# A nanobody against dimethylamine methyltransferase

Our target is dimethylamine methyltransferase from Thermodesulfobacteriota, possibly a single domain of it: MTHSDAGNYKAKHPSDIKINENIAKAVEKKSIDGMITCADAEIIADALRVTMRDVGLAVDMMEIRISKCQLGLFGYSPEKMIVKPADGVSEVLEKSIREALLNGRLPCTAAWNIATQFGIPKMEVSAACEALKIKVKPCQLGAF

The starting nanobody, numbered sequentially rather than by an antibody scheme, is: EVQLVESGGGLVQAGGSLRLSCVASGIIIDDDLMAWYRQPPGNERDWVATIQGSFTNYADSVKGRFTVSRDNAKNTLYLQMNSLEPEDTATYYCWDLLDDIWGQGTLVTVSS

The site is mostly helical. The target offers nonpolar Ala26, Ile43, Ile44, Ala47 and Leu48, alongside Asn22, Lys25, Lys29, Lys30, Asp46 and, in a loop, Arg49.

Every structure and effect on binding here is computed, not measured. We compare each candidate with the template, the best design so far, and every change is in the binder.

## 1. T50P and D99E

Thr50, in CDR2, rests on the target's Ala47 and hydrogen-bonds to its backbone. Asp99, in CDR3, has no lasting contact.

Predicted binding is improved, and this becomes the template. Pro50 only grazes Ala47, but the binder's framework Trp47 takes over both the packing and the hydrogen bond. Glu99 stays unengaged. Proline may make room for the tryptophan, though we cannot separate the two changes.

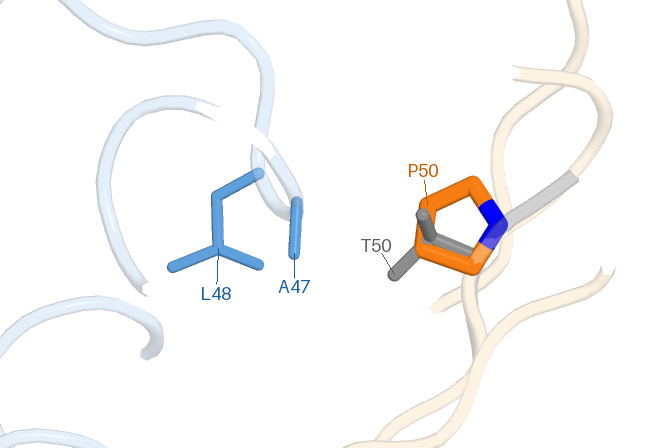
T50P beside the target's Ala47 and Leu48, with the old side chain gray, the new one orange and target residues blue. Here and below, any dashes link polar atoms that lie close in one sampled model; the description keeps to bonds found in a majority of the models.

## 2. Q52F and N57L

Both lie in CDR2. Gln52 hydrogen-bonds to the backbone of the target's Asn22 and leans on Lys25, while Asn57 holds nothing steadily.

Predicted binding is essentially unchanged, so the template stays. Phe52 covers the target's Asn22, Lys25, Ala26 and Lys29, and Leu57 meets Arg49. The salt bridge to Lys29 passes from the binder's Asp32 to Asp31. Added packing may just offset the lost hydrogen bond.

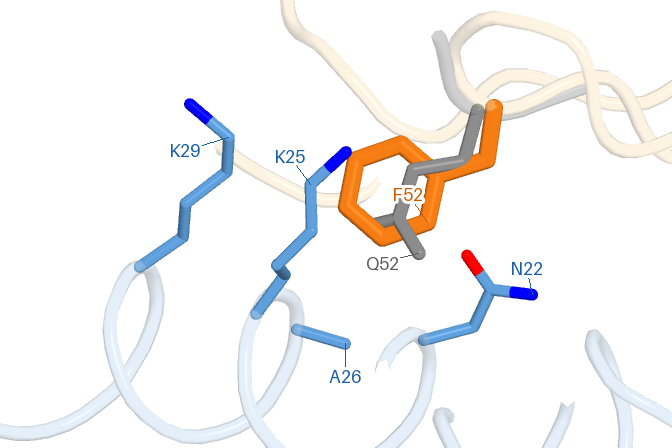
Q52F with the target's Asn22, Lys25, Ala26 and Lys29.

## 3. Q52F, S54D and D100T

Gln52 contacts the target's Asn22 and Lys25. Ser54, in CDR2, has no regular partner, and Asp100, in CDR3, brushes Lys30 and Ile43.

The candidate is predicted to bind far worse. Phe52 packs as before, Asp54 finds nothing, and Thr100 hydrogen-bonds to Lys30. The binder loses Asp32's salt bridge and Trp47's hold on Ala47, which may outweigh those gains.

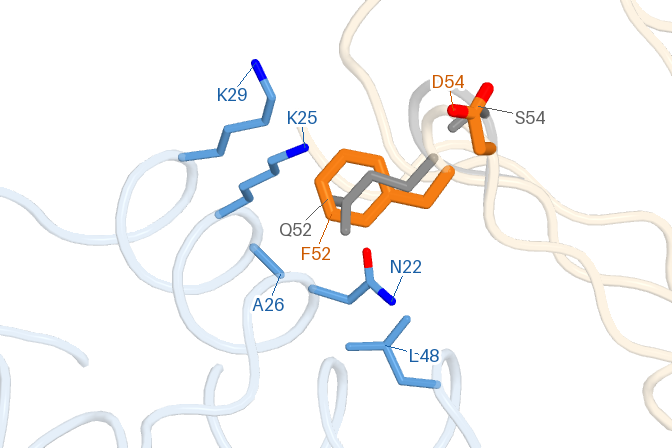
Q52F and S54D with the target's Asn22, Lys25, Ala26, Lys29 and Leu48.

## 4. Q52F and S54D

Again we replace Gln52, which meets the target's Asn22 and Lys25, and the unengaged Ser54.

Predicted affinity is lower, though less drastically, suggesting that D100T hurt the previous combination. Phe52 lies against Lys25, Ala26 and Lys29, and Asp54 remains idle. The binder's Asp31 gains a backbone hydrogen bond to Lys29, perhaps poor compensation for losing Asp32's salt bridge.

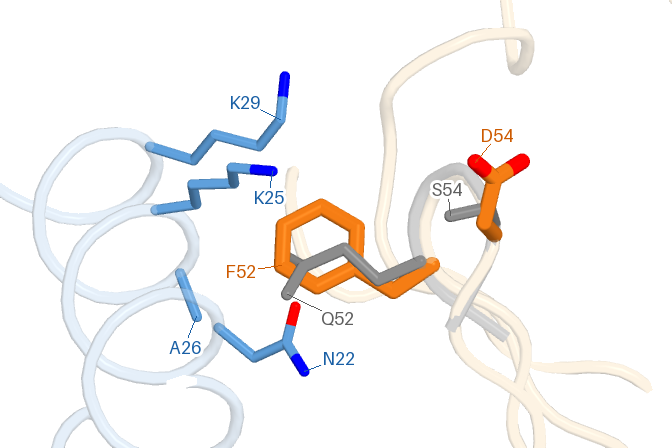
Q52F and S54D with the target's Asn22, Lys25, Ala26 and Lys29.

## 5. I28D and Q52F

Ile28, in CDR1, makes no consistent contact, while Gln52 has its hydrogen bond to the target's Asn22.

The modelled interface deteriorates. Asp28 stays out of contact, and Phe52 spreads over the same face from Asn22 to Lys29. Asp32's salt bridge again disappears without another replacing it, a plausible cost.

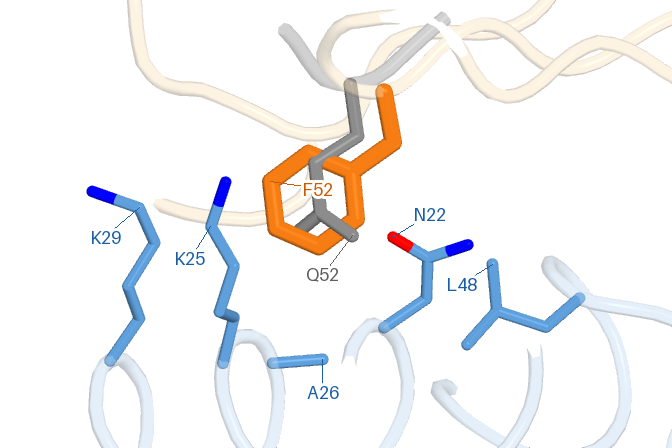
Q52F with the target's Asn22, Lys25, Ala26, Lys29 and Leu48.

## 6. L33I and L97M

Leu33, in CDR1, sits against the target's Leu48. Leu97, in CDR3, nestles among Ala26, Lys30 and Ile44, its backbone hydrogen-bonded to Lys30.

Predicted binding is sharply reduced, and the nanobody has no reliable placement. Both replacements are hydrophobic, so shape may matter: isoleucine branches nearer the backbone, and methionine is longer and more flexible.

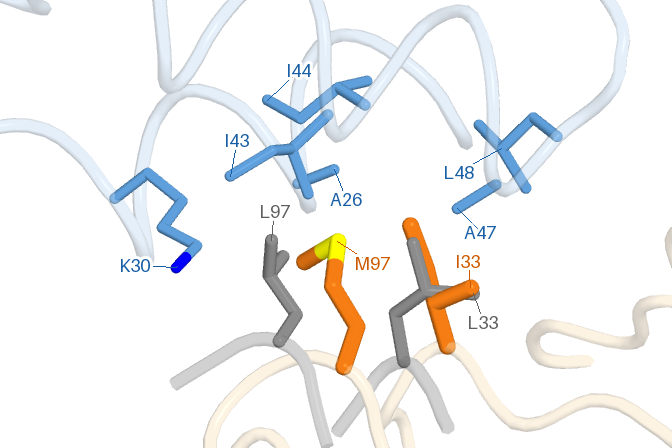
L97M and L33I with the target's Ala26, Lys30, Ile43, Ile44, Ala47 and Leu48.

## 7. I28D and N57L

Neither Ile28 nor Asn57 maintains contact with the target.

The candidate scores level with the template, which we keep. Leu57 lies along the target's Arg49, whose carbon stem suits a nonpolar neighbour, and Asp28 touches nothing steadily. This peripheral packing apparently adds little here.

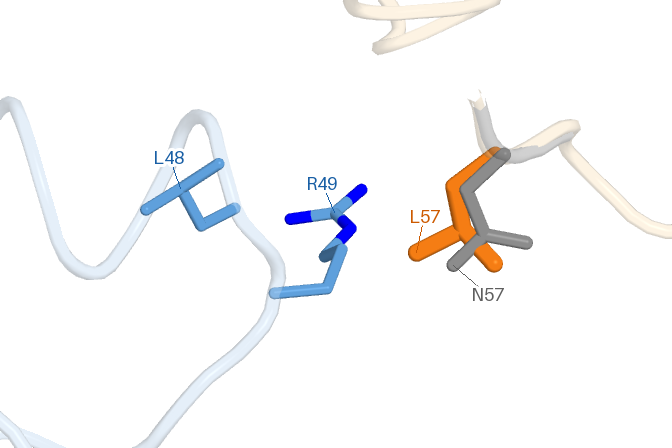
N57L with the target's Leu48 and Arg49.

## 8. I28D, Q52F and N57L

Of the outgoing residues, only Gln52 engages the target, at Asn22 and Lys25.

Predicted affinity hardly moves, and the template stands. Phe52 packs broadly, Leu57 skims Leu48 and Arg49, and the binder's Asp31 inherits the salt bridge to Lys29. Only N57L distinguishes this from candidate 5, so leucine seems to help when Phe52 is present.

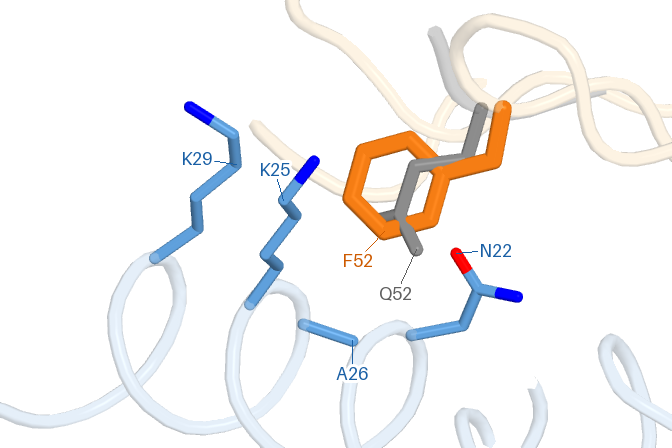
Q52F with the target's Asn22, Lys25, Ala26 and Lys29.

## 9. D32N and Q52F

Asp32, in CDR1, lies against the target's Lys29 and forms a salt bridge with it. Gln52 contacts Asn22 and Lys25.

This pair is predicted to bind worse. Phe52 makes its familiar contacts, and Asn32 hydrogen-bonds to Lys29. A neutral amide may be a weaker partner for lysine, although Q52F could share the blame.

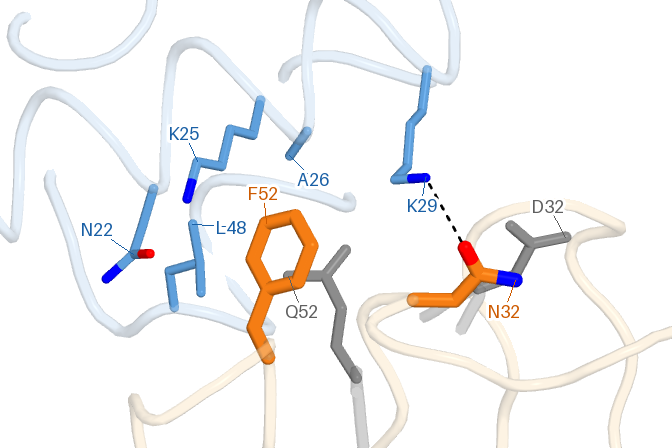
Q52F and D32N with the target's Asn22, Lys25, Ala26, Lys29 and Leu48.

## 10. L33Y and Q52Y

Leu33 meets the target's Leu48, and Gln52 reaches Asn22 and Lys25.

The candidate scores far below the template, and its docking is too uncertain to read contacts from. Two bulky rings could crowd this surface or bury their hydroxyls without partners.

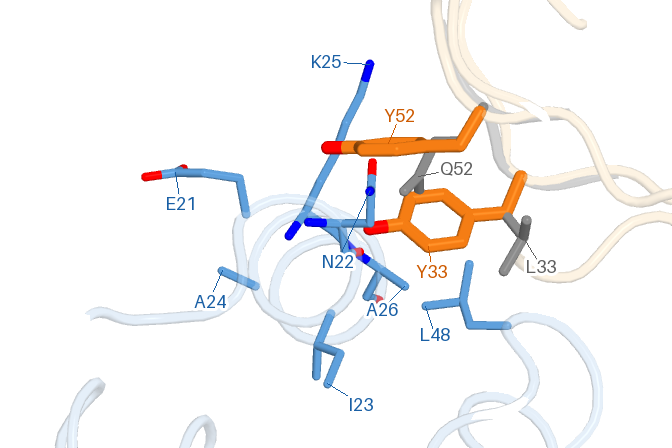
L33Y and Q52Y overlaid on the template's pose, with target residues including Asn22, Lys25, Ala26 and Leu48.

## 11. D31G and L33I

Asp31, in CDR1, makes a backbone hydrogen bond with the target's Lys25, and Leu33 rests on Leu48.

Predicted affinity is much lower, with no dependable binding position. Glycine removes a charge near the lysines and may loosen the loop. L33I, shared with candidate 6, is also suspect, though not tested alone.

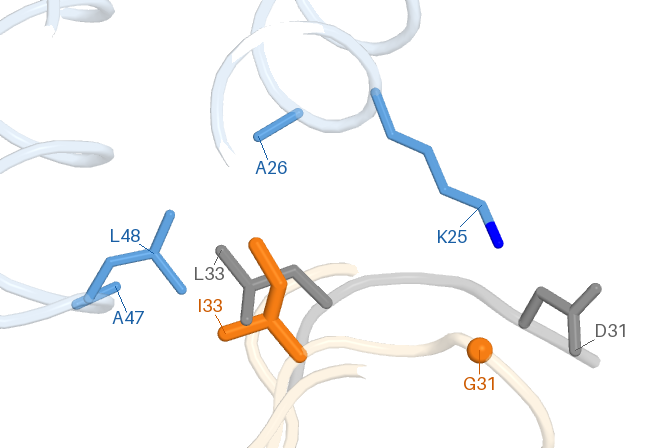
L33I and D31G with the target's Lys25, Ala26, Ala47 and Leu48.

## 12. F55N and L97D

Phe55, in CDR2, covers the target's Asn22 and Leu48. Leu97 sits among Ala26, Lys30 and Ile44.

The modelled interface deteriorates badly, leaving no convincing arrangement. Both changes put small polar groups where hydrophobic ones were. Despite nearby Lys30, burying aspartate against alanine and isoleucine is probably costly.

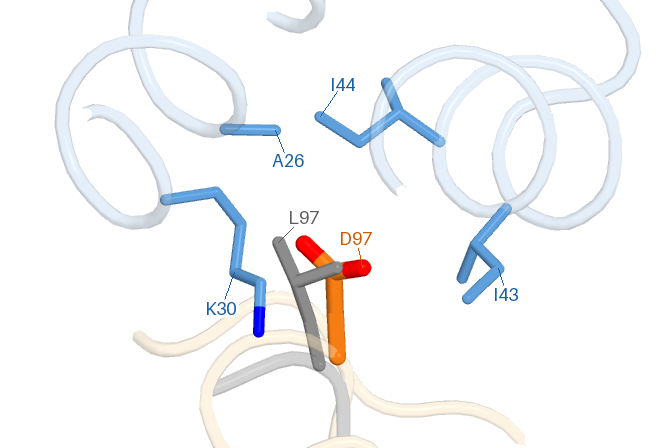
L97D overlaid on the template's pose, with the target's Ala26, Lys30, Ile43 and Ile44.

## 13. P50T and L97F

Pro50 only skims the target's Ala47, while Leu97 contacts Ala26, Lys30 and Ile44.

Predicted binding is about the same, and neither change is kept. Thr50 reclaims Ala47 from the binder's Trp47. Phe97 extends the packing to Ile43 but lacks the backbone hydrogen bond to Lys30. The patch seems to tolerate a ring.

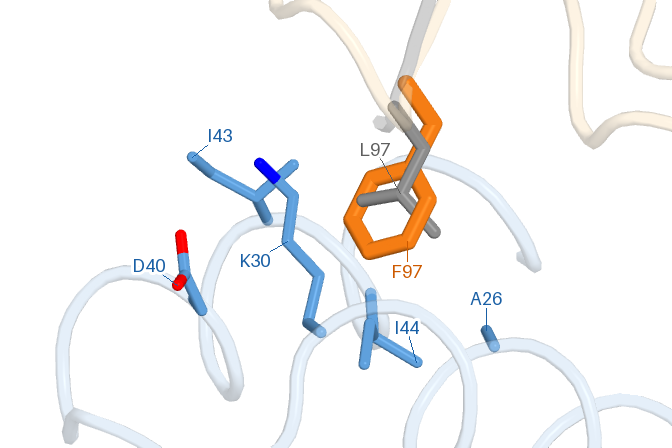
L97F with the target's Ala26, Lys30, Asp40, Ile43 and Ile44.

## 14. L33F, F55W and L97F

Leu33 and Phe55 share the target's Leu48, Phe55 also meets Asn22, and Leu97 lies against Ala26, Lys30 and Ile44.

Predicted binding is reduced. Phe33 adds Ala26 and Ala47, Trp55 keeps the same partners, and Phe97 adds Ile43. However, Asp32's salt bridge to Lys29 breaks. The combined bulk may nudge the binder out of its fit.

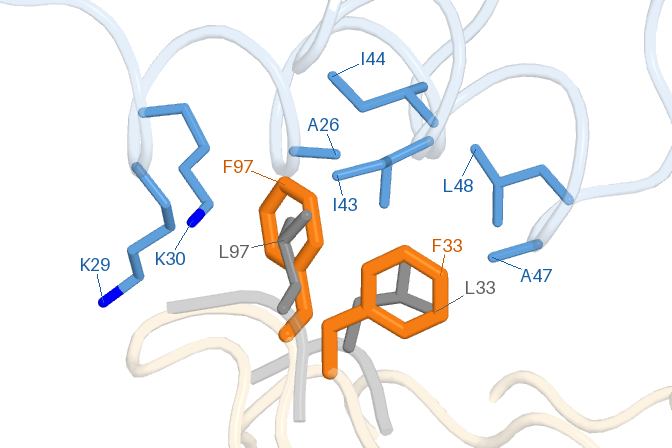
L97F and L33F with the target's Ala26, Lys29, Lys30, Ile43, Ile44, Ala47 and Leu48.

## 15. L33F, F55V and L97V

We change the same residues: Leu33 on the target's Leu48, Phe55 on Asn22 and Leu48, and Leu97 on Ala26, Lys30 and Ile44.

The candidate is predicted to bind much worse and cannot be placed with confidence. Since candidate 14 docks with Phe33, the valines are the likelier cause, one or both perhaps too short to reach the target.

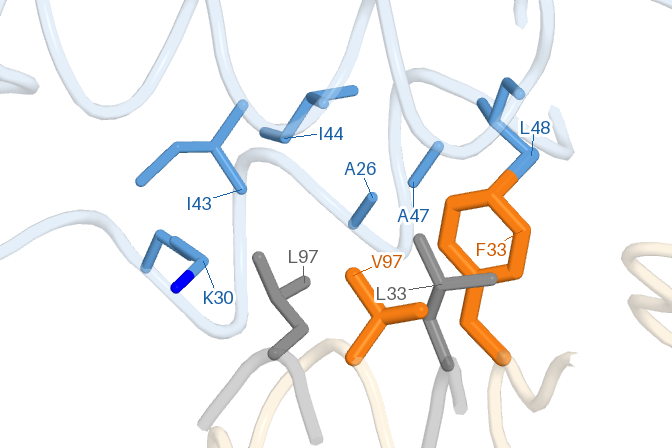
L97V and L33F with the target's Ala26, Lys30, Ile43, Ile44, Ala47 and Leu48.

## 16. I28D, L98I and D100T

Ile28 is unengaged. In CDR3, Leu98 makes a backbone hydrogen bond to the target's Lys30, and Asp100 brushes Lys30 and Ile43.

Predicted affinity is higher, giving us a new template. Ile98 keeps the hydrogen bond and adds packing against Lys29. Asp28 remains free, Thr100 touches only lightly, and the binder's Trp47 releases Ala47. Ile98's contact is a plausible reason, but no candidate isolates it.

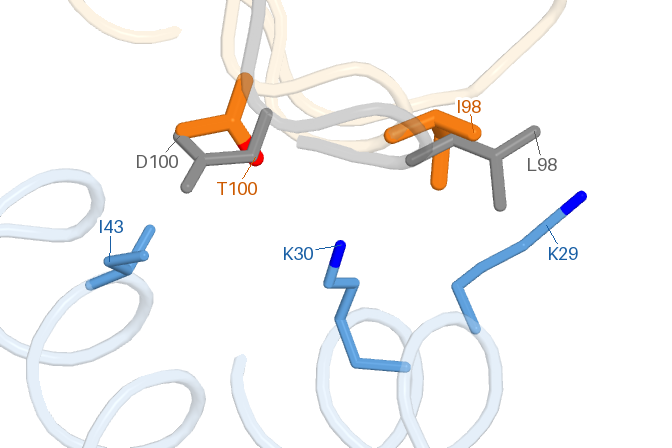
L98I and D100T with the target's Lys29, Lys30 and Ile43.

## 17. Q52F and N57L

In this template Gln52 still contacts the target's Asn22 and Lys25, and Asn57 now grazes Leu48 and Arg49.

Predicted binding is improved, and both changes stay. Phe52 covers Asn22, Lys25 and Ala26, and Leu57 lies along Arg49. The binder's Asp31 replaces Asp32 in the salt bridge to Lys29 and adds a backbone hydrogen bond. This pair was neutral in candidate 2, so its value appears to depend on the CDR3 changes, though the contacts do not show why.

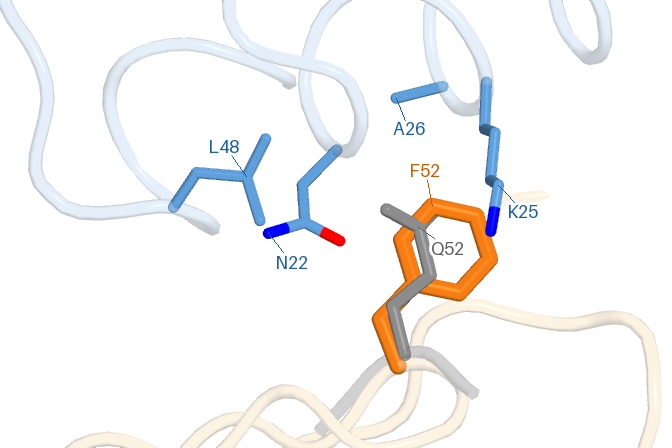
Q52F with the target's Asn22, Lys25, Ala26 and Leu48.

## What this target wants

Candidate 17 is the best overall, carrying I28D, T50P, Q52F, N57L, L98I, D99E and D100T. It is predicted to bind far better than the start, with a confidently modelled interface: EVQLVESGGGLVQAGGSLRLSCVASGIDIDDDLMAWYRQPPGNERDWVAPIFGSFTLYADSVKGRFTVSRDNAKNTLYLQMNSLEPEDTATYYCWDLIETIWGQGTLVTVSS

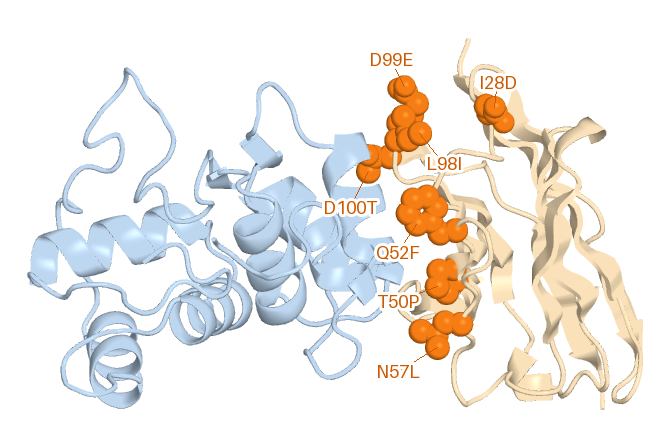
The final complex, with the target pale blue, the binder pale orange and side chains that differ from the start as orange spheres.

The predictions favor a well-fitted hydrophobic centre. The binder's Leu33 covers the target's Ala47 and Leu48, Phe55 covers Asn22 and Leu48, Trp95 covers Ile43 and Ala47, and Leu97 sits among Ala26, Lys30 and Ile44.

At the rim, they favor using both the charges and the carbon stems of the target's basic residues. Lys29 takes an acidic partner from CDR1, finally Asp31, and packing from Ile98. Lys30 hydrogen-bonds to the binder's Thr100 and the backbone of Leu97 and Ile98. The binder's Trp47 and Leu57 lie against Arg49, and its Tyr37 hydrogen-bonds to the target's Asp46. Phe52 helps only in company, with Leu57 and the revised CDR3.

They disfavor combinations with small or polar residues at binder positions 55 and 97, isoleucine or tyrosine at 33, or several enlarged central residues at once, and those that leave the target's Lys29 without a salt bridge.